A binder for this site on HypA, a bacterial hydrogenase maturation factor, faces a mixed chemical problem. The largely helical surface sets greasy side chains among charged ones, and covering the former risks cutting the latter off from water. Our candidate is a 75-residue minibinder. Every structure and binding outcome here comes from computation, with nothing measured.

The target sequence: MHEISLVQNLLQQLRDIARENNASRVLRVTMLIGPLSGVVVDSFTFGFDILAREDDLFRDATLDIVVPSAIFRCSSCGHQEETDGERPECCAACGDRIIIAHGGDDLILQQVEME

The starting binder: QPEDAFDFLLKIISKNQYEFYRLYKFIKENGKEELLDILIEVIKSADSDESFESILSKAAAKNKEFKEIVEKFRQ

Co-folded model of the target and the binder:
């Protein structure tokens, strides 16, 4: 499952950060999950909860997920449309069907709180 | 090794992903997060072709509190 590899990478990144800061506990992790990333939020959260239980560093950790709007841009007129991830069938301004996603495939560690 | 354990865990869960996710959510909603450790232990000791129901039964047999949560979950 794709999400599990991403969680493993996240947890390793957090271990490195904790080591660099001499932290003994991660308290809060805020992840930005792009709506076009293909990452299923519930699967990512499930993977985090299960895998984090293998390490005392994460026993008290809270995972917060932010999913921003997707942005689609018309190739013909440049009109931009924000959606929850659904690709428009056509441009709302000019009717053209060539609409290109603008970013939205990122997985970003926004914030970490440690002690 | 967490990496190897996680790969096996994923393999077992993937066969019944919806059922395991539903069970996980139910356990958390009932404030019984400590039972997830038991679930993980049972999954780790399972055969790679073991069914969701078999894993549930093994966890219930291992722990009375897990048995109680399983009975509620099946309602």
């Amino acid at each position: 499952m794709h999400e599990i590899s991403l969680v493993q990478n996240l947890l390793q990144q957090l271990r490195d950060i904790a080591r660099e800061n001499n932290a003994s506990r991660v308290l809060r992790v805020t992840m930005l999950i792009g709506p076009l990333s293909g990452v299923v939020v519930d699967s990512f959260t499930f993977g985090f909860d299960i895998l984090a239980r293998e390490d005392d560093l994460f026993r008290d950790a809270t995972l917060d997920i932010v999913v921003p709007s997707a942005i689609f841009r018309c190739s013909s007129c440049g009109h931009q449309e924000e959606t929850d991830g659904e690709r428009p069938e056509c441009c709302a301004a000019c009717g053209d069907r060539i609409i290109i996603a603008h970013g939205g495939d990122d997985l970003i560690l926004q914030q970490v709180e440690m002690e | 090794q967490p990496e190897d354990a996680f790969d096996f865990l994923l393999k077992i869960i993937s066969k019944n992903q919806y059922e395991f996710y539903r069970l996980y959510k139910f356990i958390k909603e009932n404030g019984k997060e400590e039972l997830l450790d038991i679930l993980i232990e049972v999954i780790k000791s399972a055969d790679s072709d073991e069914s969701f129901e078999s894993i549930l039964s093994k966890a219930a047999a291992k722990n009375k509190e897990f048995k109680e949560i399983v009975e509620k979950f099946r309602q």

The starting design, our initial running best, has no reliably predicted position on the target, so its contacts are unknown. Substitutions are always in the binder.

## Positions 10, 13 and 24

Does binding drop with lysine in place of Leu10, leucine in place of Ile13 and leucine in place of Tyr24, all in the first helix? Yes, it is predicted to drop. The variant also lacks a dependable pose, so contacts cannot tell us why.

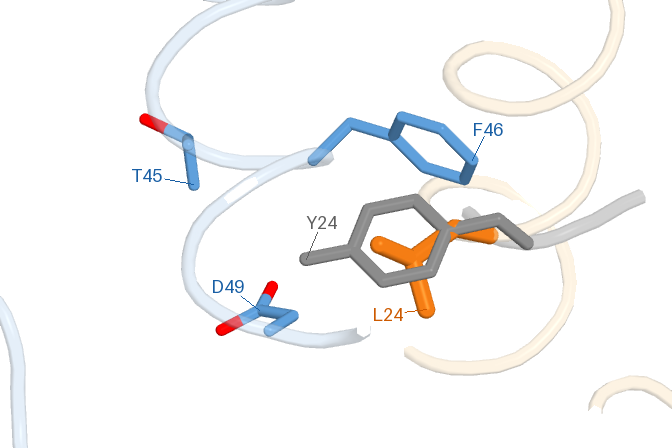
Leucine in place of Tyr24 near target Thr45, Phe46 and Asp49, with the old side chain gray, the new one orange and target residues blue. Dashes in these pictures mark polar contacts in a single prediction; a bond that most other predictions lack is treated as absent in the text.

## Positions 6, 10 and 40

How does the binder compare with serine in place of Phe6, methionine in place of Leu10 and, in the second helix, aspartate in place of Ile40? It is predicted to bind worse. Losing two large hydrophobic side chains could be costly, but the placement remains too uncertain to say.

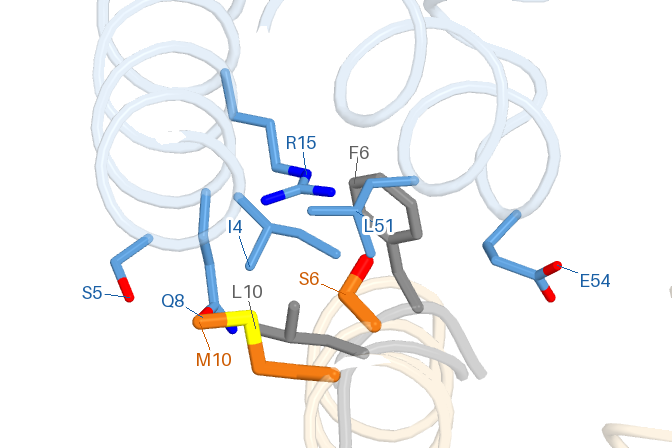
Serine in place of Phe6 and methionine in place of Leu10, with the old binder laid onto the new pose, near target Ile4, Gln8 and Leu51.

## Positions 24 and 36

Do methionine in place of Tyr24 and aspartate in place of Leu36, one in each helix, improve binding? No, modelled binding is worse. An aromatic ring is gone and a greasy position is now charged, but without a trustworthy pose neither can be blamed.

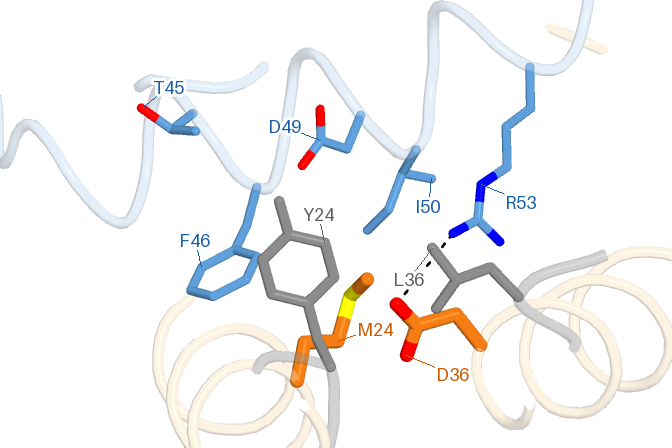
Methionine in place of Tyr24 and aspartate in place of Leu36, near target Phe46, Asp49 and Arg53.

## Positions 6, 33 and 37

What should we expect from tyrosine in place of Phe6, aspartate in place of Glu33 and glutamate in place of Asp37? Probably no change in engagement, by the prediction. All three substitutions are conservative, and the binder's position stays unresolved.

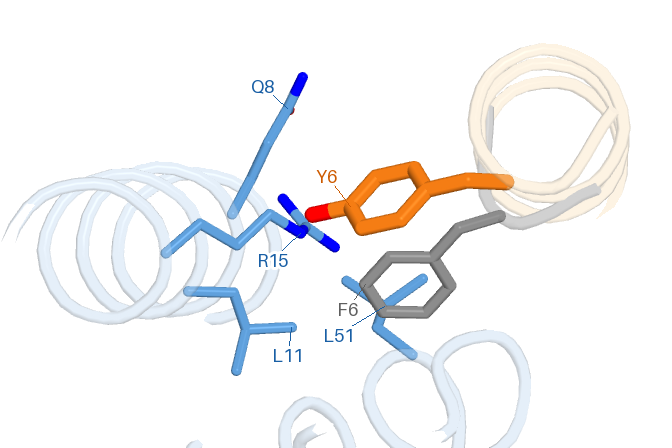
Tyrosine in place of Phe6, with the old binder laid onto the new pose, near target Gln8, Leu11, Arg15 and Leu51.

## Positions 9, 24 and 40

Is a variant with tryptophan in place of Leu9 and histidine in place of both Tyr24 and Ile40 a stronger binder? No, it is computed to be weaker. There is again no credible pose to explain the loss, and the starting design remains the running best.

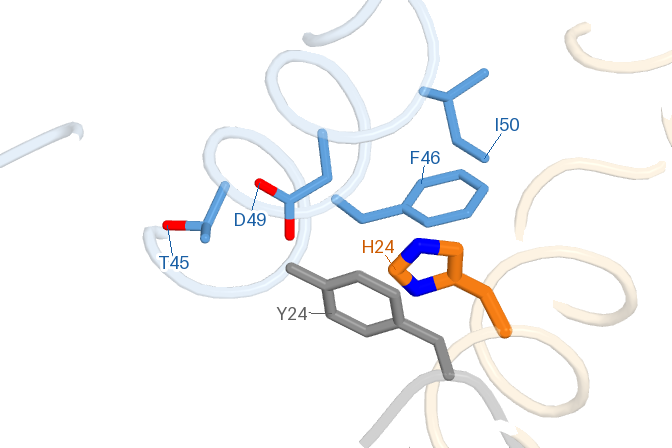
Histidine in place of Tyr24, near target Thr45, Phe46, Asp49 and Ile50.

## Positions 14 and 25

Does binding fall with lysine in place of Ser14 and leucine in place of Lys25, both in the first helix? No, predicted binding rises, and both substitutions carry forward.

A credible pose now appears, yet Lys14 only grazes target Ile4 and Ser5, and Leu25 makes no consistent contact. Direct contacts do not explain the gain. Both newcomers favor helices, so the benefit may be indirect.

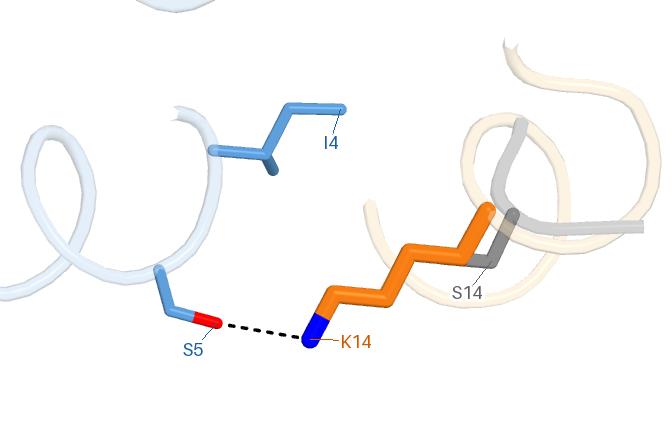
Lysine in place of Ser14, with the old binder laid onto the new pose, near target Ile4 and Ser5.

## Position 21

Binder Tyr21 rests against target Met1, Asp42 and Phe46. With leucine in place of Tyr21, how does the variant compare? It binds better in the model and becomes the running best.

Leu21 keeps target Met1 and Phe46 but leaves Asp42, which binder Leu25 now touches. Binder Tyr24 also reaches target Thr45, although some contacts disappear, including the salt bridge from binder Lys28 to target Asp49. A smaller, nonpolar side chain probably lets the helix settle more comfortably.

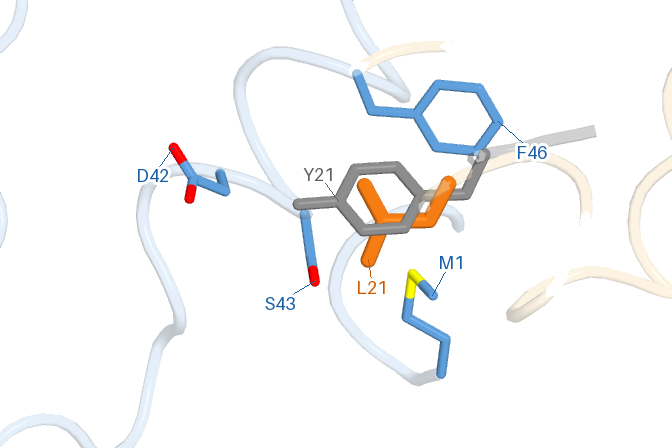
Leucine in place of Tyr21, near target Met1, Asp42, Ser43 and Phe46.

## Positions 5, 14 and 21

Binder Ala5 brushes target Glu54, Lys14 skims target Ile4, Ser5 and Gln8, and Leu21 meets target Met1 and Phe46. Do phenylalanine in place of Ala5, glutamate in place of Lys14 and phenylalanine in place of Leu21 help? No, predicted binding is far worse.

Phe5 leans on target Glu54, Glu14 grazes only Ser5, and Phe21 spreads onto Asp42 and Ser43. Meanwhile, binder Leu9 loses target Ile50. A ring at 21 may crowd the interface, as tyrosine seemed to, but the charge reversal or Phe5 could also be responsible.

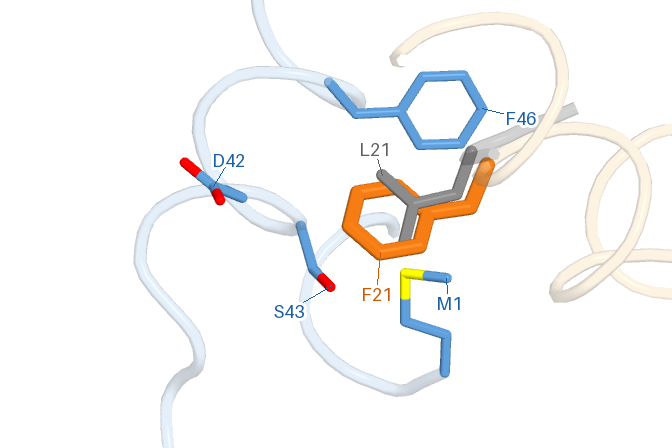
Phenylalanine in place of Leu21, near target Met1, Asp42, Ser43 and Phe46.

## Positions 25 and 36

Binder Leu25 lies against target Asp42, and Leu36 against target Arg53. What follows from isoleucine in place of Leu25 and phenylalanine in place of Leu36? The model expects much weaker engagement.

Both keep their partners, and binder Leu10 loses target Ile4, which hardly explains so large a drop. Isoleucine's branching near the backbone may suit the helix less well, or the ring may be too bulky.

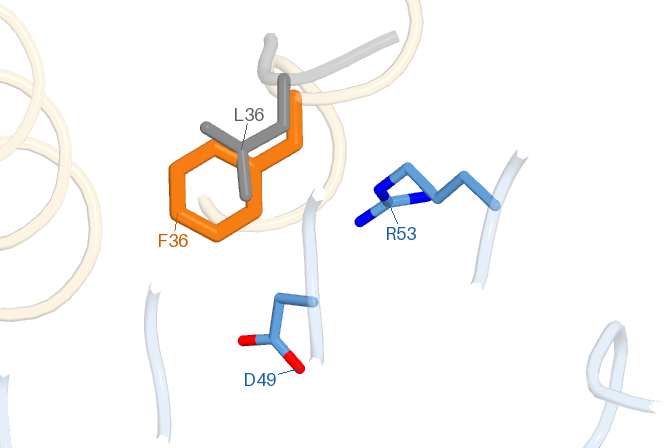
Phenylalanine in place of Leu36, near target Asp49 and Arg53.

## Position 25

Is the binder stronger with proline in place of Leu25, the residue touching target Asp42? No, it is predicted to be far weaker.

Pro25 has no lasting target contact, and gains elsewhere, including a salt bridge from binder Glu33 to target Arg53, do not compensate. Proline cannot donate a backbone hydrogen bond, so it probably distorts the first helix.

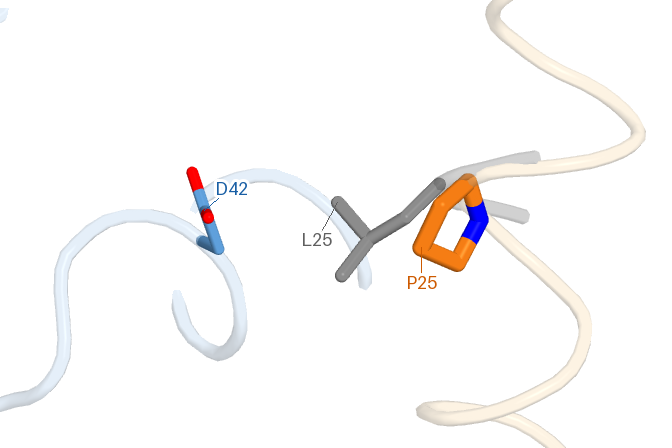
Proline in place of Leu25, near target Asp42.

## Positions 9, 16 and 40

Binder Leu9 contacts target Ile50 and Glu54, Asn16 has no regular partner, and Ile40 contacts target Ile50 and Arg53. Does binding decline with phenylalanine in place of Leu9, histidine in place of Asn16 and valine in place of Ile40? No, computed binding improves, and all three join the running best.

Phe9 covers target Ile50 and Leu51, Val40 keeps isoleucine's partners, and His16 stays off the interface. Binder Glu33 gains a backbone hydrogen bond with target Arg53, while Leu10 loses target Ile4. The ring's fit against two greasy residues is a plausible cause, though it is not tested alone.

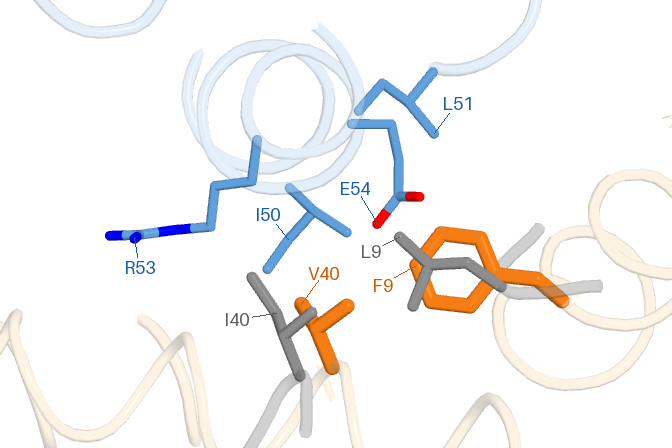
Phenylalanine in place of Leu9 and valine in place of Ile40, near target Ile50, Leu51, Arg53 and Glu54.

## Positions 10, 20 and 40

Binder Leu10 touches target Leu51, Phe20 touches target Phe46, and Val40 touches target Ile50 and Arg53. How do phenylalanine in place of Leu10, leucine in place of Phe20 and proline in place of Val40 compare with the running best? Predicted binding is worse.

Phe10 adds target Ile4 and Gln8, and Leu20 retains Phe46, but Pro40 gives up Ile50. Binder Ile13 also loses target Phe46. A disturbed second helix and thinner cover over the hydrophobic patch may outweigh the additions.

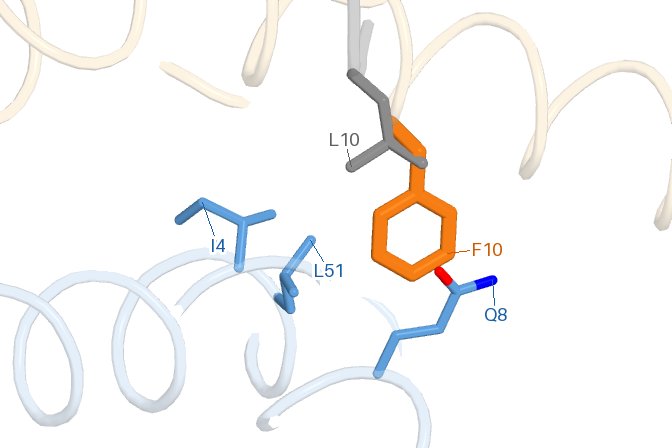
Phenylalanine in place of Leu10, near target Ile4, Gln8 and Leu51.

## Position 36

Binder Leu36 sits against target Arg53. Does glutamate in place of Leu36 improve binding? No, modelled binding is far worse.

Glu36 does form a salt bridge with the arginine. However, binder Gln17 loses its hydrogen bond to the backbone of target Met1, Tyr24 loses target Thr45, and Glu33 loses its backbone hydrogen bond with target Arg53. This spot probably needs nonpolar packing, and the ion pair may not repay the cost of pulling a charge out of water.

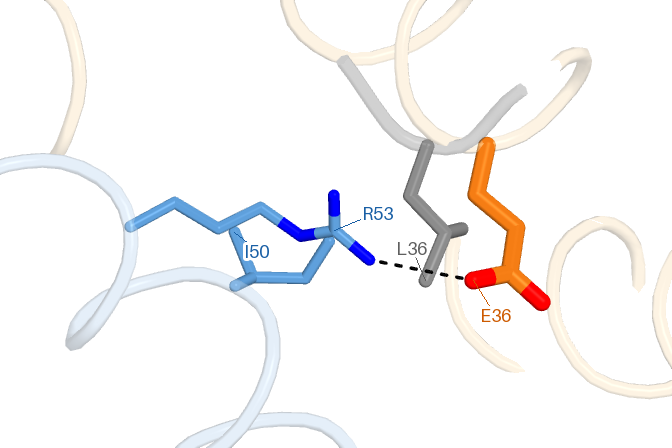
Glutamate in place of Leu36, near target Ile50 and Arg53.

## Positions 10 and 37

Binder Leu10 rests on target Leu51, and Asp37 forms a salt bridge with target Arg53. What happens with valine in place of Leu10 and proline in place of Asp37? Engagement is expected to be much weaker.

The binder no longer has a reliable pose. Proline removes the charge and may bend the second helix, while valine shortens a packing side chain. Either could contribute.

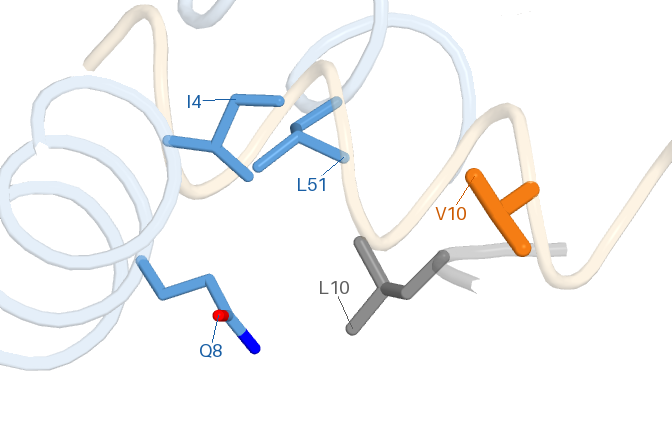
Valine in place of Leu10, with the variant laid onto the earlier design's pose, near target Ile4, Gln8 and Leu51.

## Positions 36 and 37

Binder Leu36 and Asp37 both engage target Arg53, by packing and by charge. Is the variant with tryptophan in place of Leu36 and glutamate in place of Asp37 stronger? No, it is far weaker in the prediction.

Glu37 preserves the salt bridge, while Trp36 shifts to target Phe46 and Ile50. Binder Phe9, Phe20 and Leu21 lose target Ile50, Phe46 and Met1, respectively. The large ring may be wedging the first helix away.

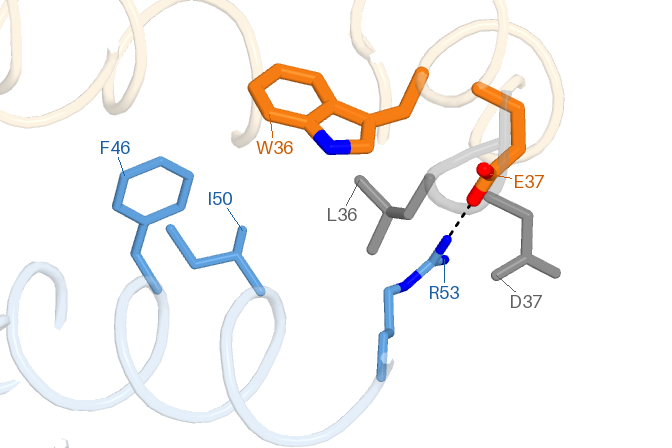
Tryptophan in place of Leu36 and glutamate in place of Asp37, near target Phe46, Ile50 and Arg53.

## Positions 13, 36 and 44

Binder Ile13 touches target Phe46, Leu36 touches target Arg53, and Lys44 both lies against and pairs with target Glu54. Does binding drop with leucine in place of Ile13, valine in place of Leu36 and arginine in place of Lys44? No, predicted binding rises, and all three are kept.

Leu13 spans target Ile4, Phe46, Ile50 and Leu51. Val36 stays on target Arg53, and Arg44 keeps the salt bridge. Binder Leu39 reaches target Ile50 and Lys28 regains target Asp49, though Tyr24 loses target Thr45 and Glu33 its backbone hydrogen bond. Leucine's reach looks useful, but it is never isolated, and it also appears in the unsuccessful first variant.

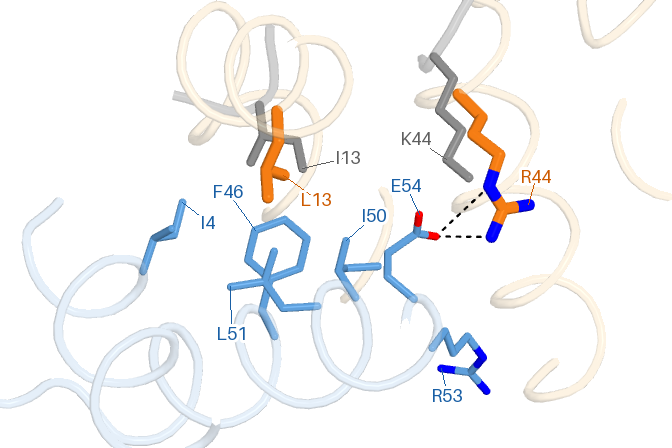
Leucine in place of Ile13 and arginine in place of Lys44, near target Ile4, Phe46, Ile50, Leu51, Arg53 and Glu54.

## What HypA wants

That variant is the overall best, with a confidently modelled interface and far better predicted binding than the start.

Its sequence: QPEDAFDFFLKILKKHQYEFLRLYLFIKENGKEELVDILVEVIRSADSDESFESILSKAAAKNKEFKEIVEKFRQ

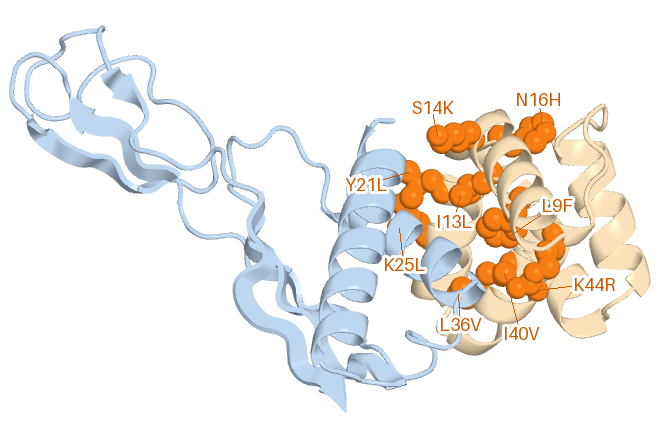
The final complex, with the target pale blue, the binder pale orange and side chains that differ from the start as orange spheres.

The predictions favor nonpolar cover over target Ile4, Phe46, Ile50 and Leu51. Binder Leu13 sits at the center, surrounded by aromatic Phe6, Phe9, Phe20 and Tyr24 and aliphatic Leu21, Leu39 and Val40. At the edges, binder Leu10 and Leu25 rest on target Gln8 and Asp42.

Polar contacts frame this patch. Binder Gln17 and Tyr18 hydrogen-bond to the backbone of target Met1, and binder Tyr24 to target Asp49. Binder Lys28, Asp37 and Arg44 pair with target Asp49, Arg53 and Glu54, respectively. Binder Glu33 remains close to the like charge of target Asp49, a possible liability.

The clearest lessons come from single substitutions: the predictions prefer leucine to tyrosine at binder position 21, to proline at 25 and to glutamate at 36. Combined substitutions suggest, less firmly, keeping 36 compact and nonpolar, avoiding large rings at 21 and 36, and keeping proline out of both helices. An extra contact or salt bridge seems worth having only if the surrounding packing survives.